The surface we are looking at belongs to a bacterial DUF6194 domain-containing protein. Its strands offer aromatic side chains and glutamines, and the surrounding loops add methionine, proline, more aromatic rings and a scattering of charges. Covering it is a minibinder of 77 residues.

Here is the target: MTEDEIRRLLSGSPSVQVQVATCGDGSPEMAWGDTFFFTRDEHGMARKMPFATIVTKDYRGFDMASKLDRGGLFRLNIELGREAFTELFGFAPRELEKRRGDIDYAALDIWFPHPIYGAQGWSSIINPSSASAERAKALLALARERSLKRGG

And here is the starting binder: VLFFTLLEGGKVKFYIYENGEIKEYTKEEFKEKFKEYLKKNFKPTEEILKEVDDFVNDPEFAPFIKLFLIYIVNRLK

Computed backbone of the complex, before any changes:
Amino acid sequence: MTEDEIRRLLSGSPSVQVQVATCGDGSPEMAWGDTFFFTRDEHGMARKMPFATIVTKDYRGFDMASKLDRGGLFRLNIELGREAFTELFGFAPRELEKRRGDIDYAALDIWFPHPIYGAQGWSSIINPSSASAERAKALLALARERSLKRGG
Amino acid sequence: VLFFTLLEGGKVKFYIYENGEIKEYTKEEFKEKFKEYLKKNFKPTEEILKEVDDFVNDPEFAPFIKLFLIYIVNRLK
Repeated sequence: MTEDEIRRLLSGSPSVQVQVATCGDGSPEMAWGDTFFFTRDEHGMARKMPFATIVTKDYRGFDMASKLDRGGLFRLNIELGREAFTELFGFAPRELEKRRGDIDYAALDIWFPHPIYGAQGWSSIINPSSASAERAKALLALARERSLKRGG
Repeated sequence: VLFFTLLEGGKVKFYIYENGEIKEYTKEEFKEKFKEYLKKNFKPTEEILKEVDDFVNDPEFAPFIKLFLIYIVNRLK
């Protein structure tokens, strides 16, 4: 899957707002080129929290475990919540700190807990292949629906 | 500049990356610097400034300040 394919997939839903951070929109420079997927509330406004993001670079001092600066890489991040996270990884989000030593956050086309937000039920995959596409679509739909129900 | 938080030992810690350096701030200092950034770069309403306080004060949302910054910037366009 490409970044553009993921953006097109989610832009087809009227309940989703897709935002790409750019230098012209006042976003912080470190976020430029990243994509943020929000659900809309009953008034058509983006909710406070995205349910998924695409990051394309390391955030110095904050989010560097995936080594995205290697070139040609992006990390798709999805908020799964406790149940789907546990089903995917075989342990609950609050158990993550005991498991961190076993996780390769730089692996390509492998699902892993989000390096920063994993304890809050976020998952990640770098450059998902065609073999991972059906799971990625299913998890994105689950996160979108979860976001719509939660109210933001 | 980047405003971010990390969950360390069950507590939210507040950091600002600026000019190649990362510094930790108290919650109150962080809120004031975040609002100062918004006032300098945008024309935030009082409602927006209150949303900053509400988000930072809520331990359920405070870990996600980086994502919240993008949401707020989108509101201010």

Nothing here comes from a binding measurement; every structure and every effect is a prediction.

The binder meets the target with its strands, its second and third helices and several loop residues. We compare each new design with the working design, the best so far, which at first is the starting sequence. Substitutions are always in the binder.

We begin with P63E/L69I. The binder's P63, in a loop, only grazes target Y117, while L69, in the third helix, rests on target P28. The pair is expected to hurt badly, and the model can no longer place the binder with confidence. Losing proline may loosen the loop, or the beta-branched isoleucine may suit the helix less well; we cannot separate the two.

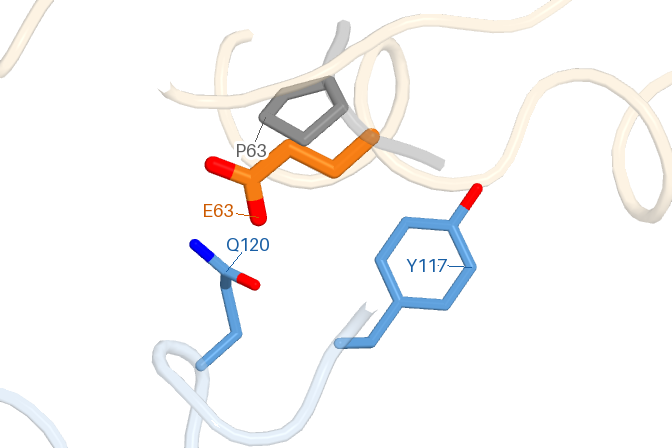
P63E is shown near target Y117 and Q120, with the old side chain in gray, the new one in orange and target residues in blue. The close-ups each come from a single predicted structure, whose polar contacts are dashed; some don't hold up in repeat predictions, and the text doesn't count them.

Next is L6K, in the first strand, where leucine lies against target F62 and I116. Predicted binding is about the same, and we keep the working design. The lysine just brushes target G61. Elsewhere, binder Y37 gains a hydrogen bond to the backbone of target G26, and binder K66 leaves target F62. The leucine's hydrophobic contacts seem dispensable.

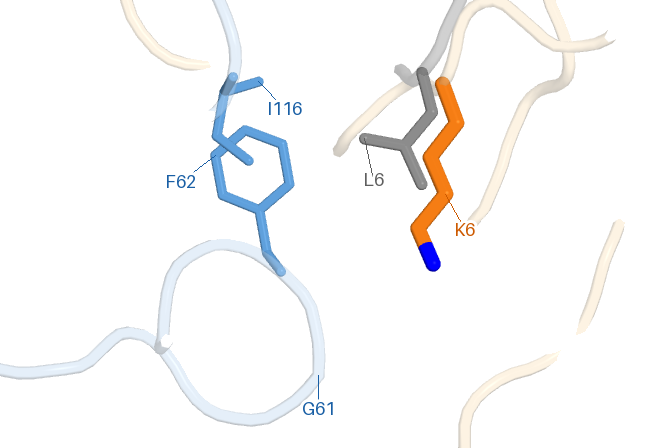
L6K is shown with target G61, F62 and I116.

Now take T5W/L67W. T5, in the first strand, scarcely reaches target F62, whereas L67, in the third helix, nestles among target F36, M49, P50, Y117 and W122. This design is far less likely to bind, by the model. No reliable bound arrangement emerges. Tryptophan may be too bulky for the leucine's pocket, although the strand substitution could also be responsible.

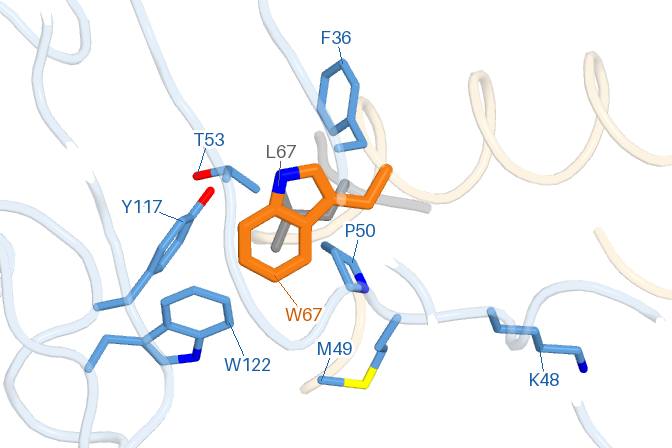
L67W is shown among target F36, K48, M49, P50, T53, Y117 and W122.

E51K reverses a charge in the second helix, where glutamate makes only glancing contact with target K48. The result is a much poorer predicted binder, with no dependable placement on the target. Charges act over a distance, so a plausible reading is that attraction to that target lysine has become repulsion.

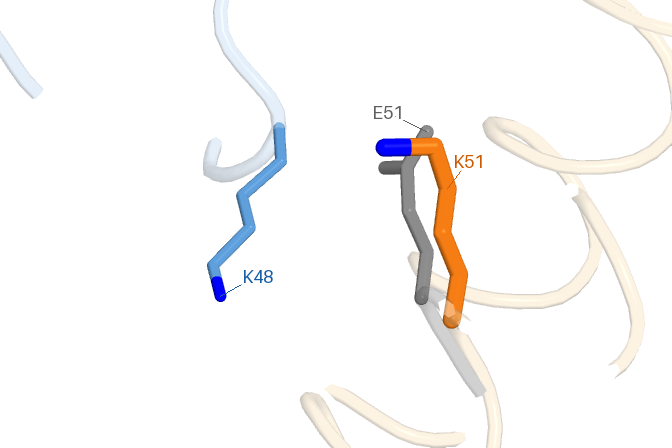
E51K is shown beside target K48.

In L7Y/F64D, we replace a first-strand leucine that skims target Q120 and a loop phenylalanine that lies against target M49, Y117 and Q120. Together these are expected to hurt, and the binder's position becomes uncertain. Burying aspartate where a ring sat would cost it its surrounding water, though the tyrosine may contribute too.

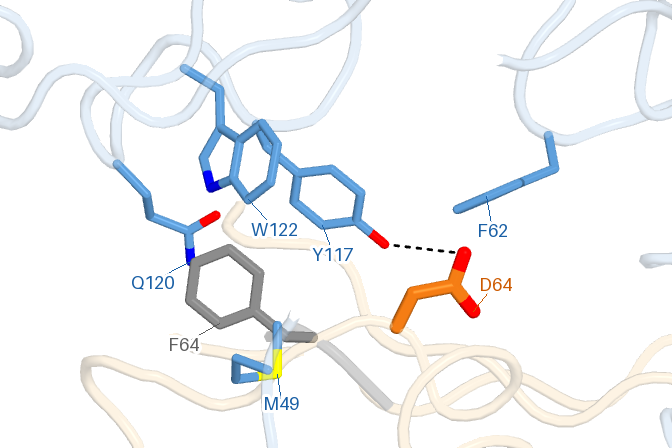
F64D is shown with target M49, F62, Y117, Q120 and W122.

What about L7R, which changes only that leucine at the edge of target Q120? The prediction is essentially unchanged, and the working design stays. Arginine touches the glutamine just as lightly, while binder F42 loses contact with target G26. Position 7 probably contributes little to the interface.

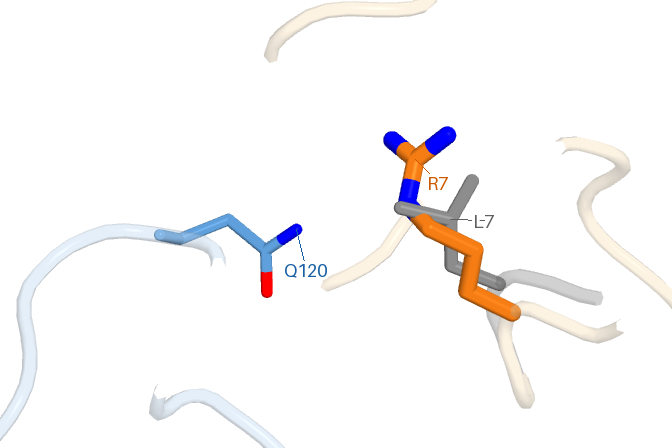
L7R is shown next to target Q120.

L67V returns us to the helix leucine surrounded by target F36, M49, P50, Y117 and W122. This design is less likely to bind, by the model, and yields no trustworthy complex to inspect. Valine is still hydrophobic, but it is shorter and less comfortable in a helix, so it may leave the pocket underfilled.

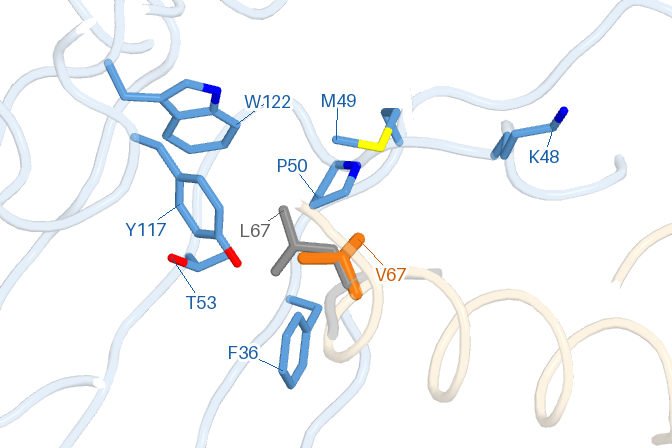
L67V is shown among target F36, K48, M49, P50, T53, Y117 and W122.

Consider L6K/N74R. The strand leucine contacts target F62 and I116, and N74, late in the third helix, hydrogen bonds to target Q19. This is a far better predicted binder, and it becomes the working design. K6 now hydrogen bonds to the backbone of target G61, and R74 lies against target Q19. Binder L2 also reaches target P28, and the backbone of binder G20 hydrogen bonds to target R60. Since L6K alone made little difference, the gain points to arginine, at least alongside K6. Its long, positively charged side chain may suit this polar patch.

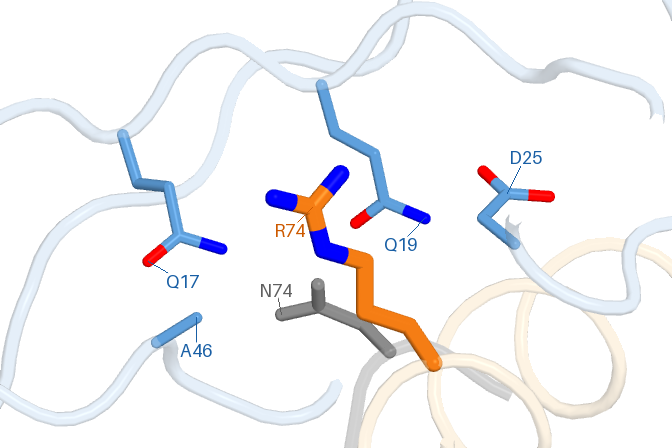
N74R is shown with target Q17, Q19, D25 and A46.

With both substitutions carried forward, we try F42N, at a loop residue that leans on target G26. It is expected to hurt. Asparagine finds no lasting contact, and although other contacts appear, those just gained by binder L2 and G20 disappear. Glycine leaves its backbone exposed, and a flat ring probably covers that surface better than a small amide.

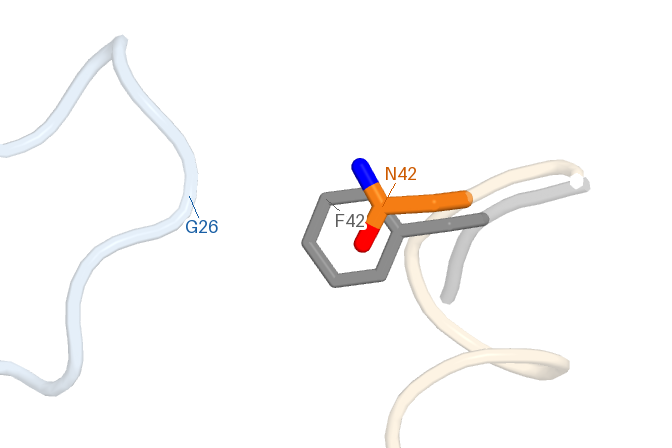
F42N is shown beside target G26.

L69V/R74H alters two third-helix residues, which touch target P28 and Q19 respectively. We get a poorer predicted binder. Valine still meets the proline, and histidine hydrogen bonds to target Q17 and Q19, but binder L2 and I70 both lose target P28. The added hydrogen bonds may not repay the lost packing, though neither substitution can be singled out.

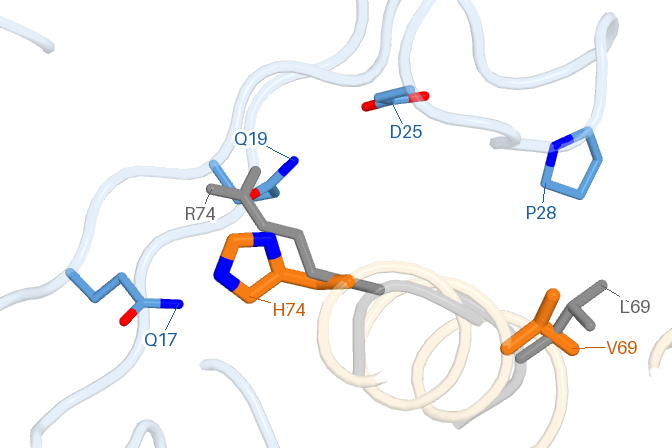
R74H and L69V are shown with target Q17, Q19, D25 and P28.

Then comes I22E/R74E. I22, in the third strand, sits against target R60 and G61, and R74 against target Q19. By the model, this design is much less likely to bind, and its docking is unresolved. Glutamate at 74 might be repelled by nearby target D25, while glutamate at 22 gives up a hydrophobic side chain. Either could matter.

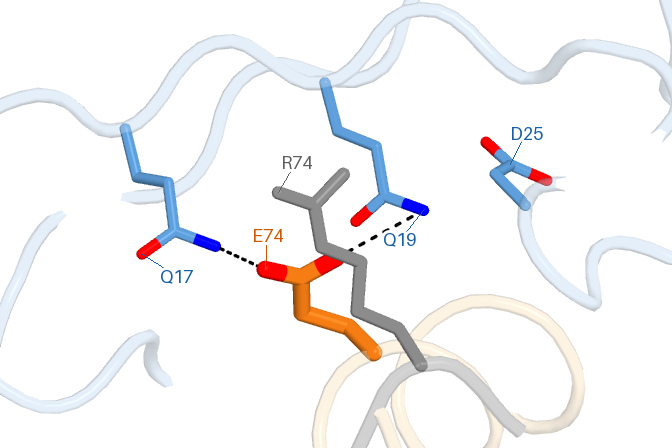
R74E is shown with target Q17, Q19 and D25.

F64M/R74N replaces the ring lying on target M49, Y117 and Q120, and turns the arginine beside target Q19 back into asparagine. The combination is expected to hurt. Methionine keeps the ring's neighbours, and asparagine hydrogen bonds to target Q17, while binder K77 loses target D25. Giving up the arginine could explain the decline, so methionine's own effect remains open.

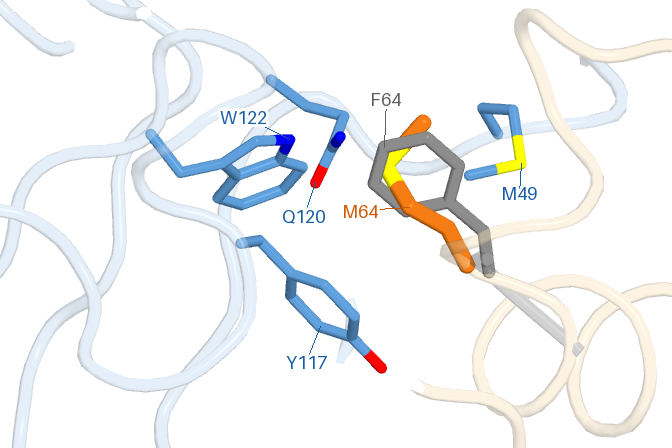
F64M is shown with target M49, Y117, Q120 and W122.

Now L67M. In the working design, this leucine touches target F36, P50 and Y117. Methionine makes a much poorer predicted binder. It contacts target M49, P50, Y117 and W122 but no longer F36, and binder L2 and K66 lose target P28 and F62 respectively. Taken with valine, this suggests a pocket that prefers leucine's particular length and branching.

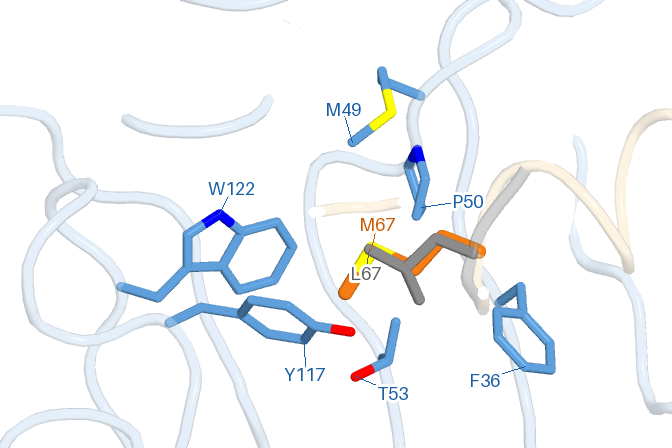
L67M is shown among target F36, M49, P50, T53, Y117 and W122.

L2F takes us to the start of the first strand, where leucine meets target P28 and Y59. This substitution is expected to help, and it joins the working design. Phenylalanine keeps those partners and adds target M30 and F62, while binder F61 picks up target K48. The larger ring seems to fill this hydrophobic patch more completely.

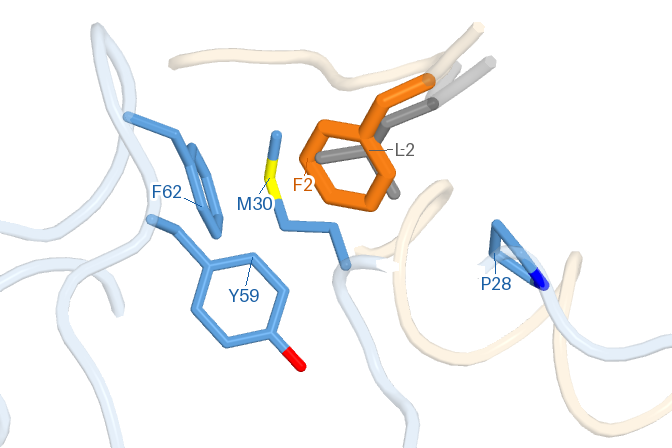
L2F is shown with target P28, M30, Y59 and F62.

F2W/F64L changes that new ring, which lies among target P28, M30, Y59 and F62, and the loop ring, here touching target M49, Y117, Q120 and W122. The design is far less likely to bind, by the model. Tryptophan misses target F62, and leucine retains only target M49 and Y117. Binder F55 and F61 also lose packing, while a salt bridge forms between binder K66 and target D34. Poorer shape matching is a likely cause, at either position or both.

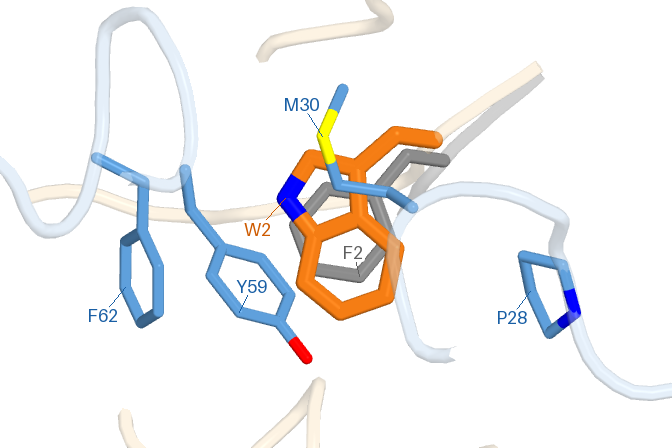
F2W is shown with target P28, M30, Y59 and F62.

In the second helix, F55R replaces a ring resting on target K48 and M49. This gives a poorer predicted binder. Arginine still touches the lysine but leaves the methionine, and it brings two positive charges close together. Binder E51 forms a salt bridge with target K48, apparently without making up the difference.

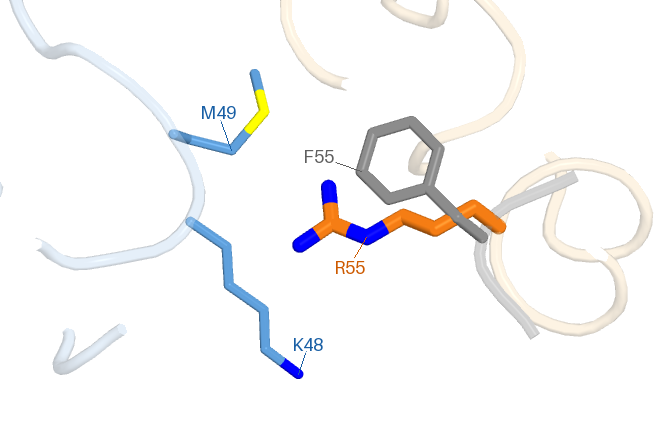
F55R is shown beside target K48 and M49.

T5S removes a methyl group from the first-strand threonine that lightly brushes target F62. It is expected to help, and we carry it forward. Serine is just as marginal at the interface. The backbone of binder I70 gains a hydrogen bond to target Q19, while binder K6 loses its bond to target G61. These contacts do not clearly explain the improvement.

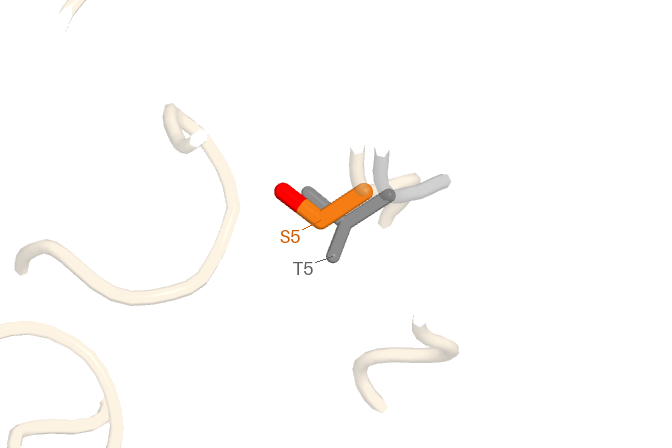
T5S is shown with no target residue close enough to be drawn.

That leaves L2F/T5S/L6K/N74R as the best design overall, a far better predicted binder than the start, with a confidently modelled interface.

Its sequence is: VFFFSKLEGGKVKFYIYENGEIKEYTKEEFKEKFKEYLKKNFKPTEEILKEVDDFVNDPEFAPFIKLFLIYIVRRLK

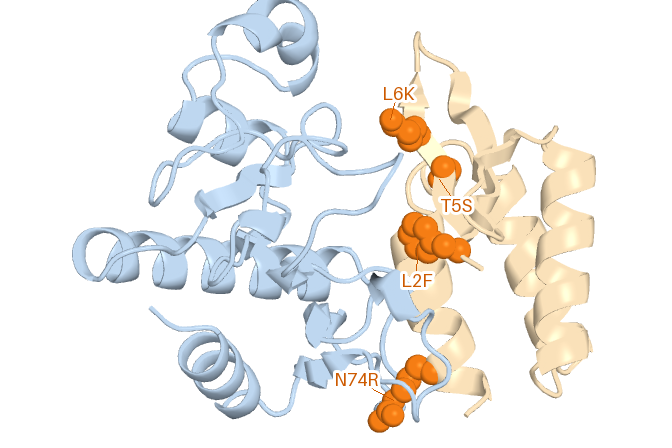
The whole final complex is shown with the target in pale blue, the binder in pale orange and the side chains that differ from the start as orange spheres.

So what does this target want? The predictions favor closely fitted hydrophobic side chains. At binder position 67, that means leucine against target F36, P50 and Y117. They favor phenylalanine at 2, against target P28, M30 and Y59, at 42, over target G26, and at 55, along target K48 and M49. Phenylalanine at 64 also looks worth keeping, although it never changes alone.

At the polar end of the site, they favor arginine at binder position 74, beside target Q19. Serine is preferred to threonine at 5 for unclear reasons, and positions 6 and 7 tolerate lysine and arginine respectively.

They argue against positive charge at binder positions 51 and 55, near target K48, against reshaping the leucine at 67 and, more tentatively, against acidic residues at 22, 63, 64 and 74. And where a design gains hydrogen bonds or a salt bridge while losing hydrophobic packing, the predictions usually favor keeping the packing.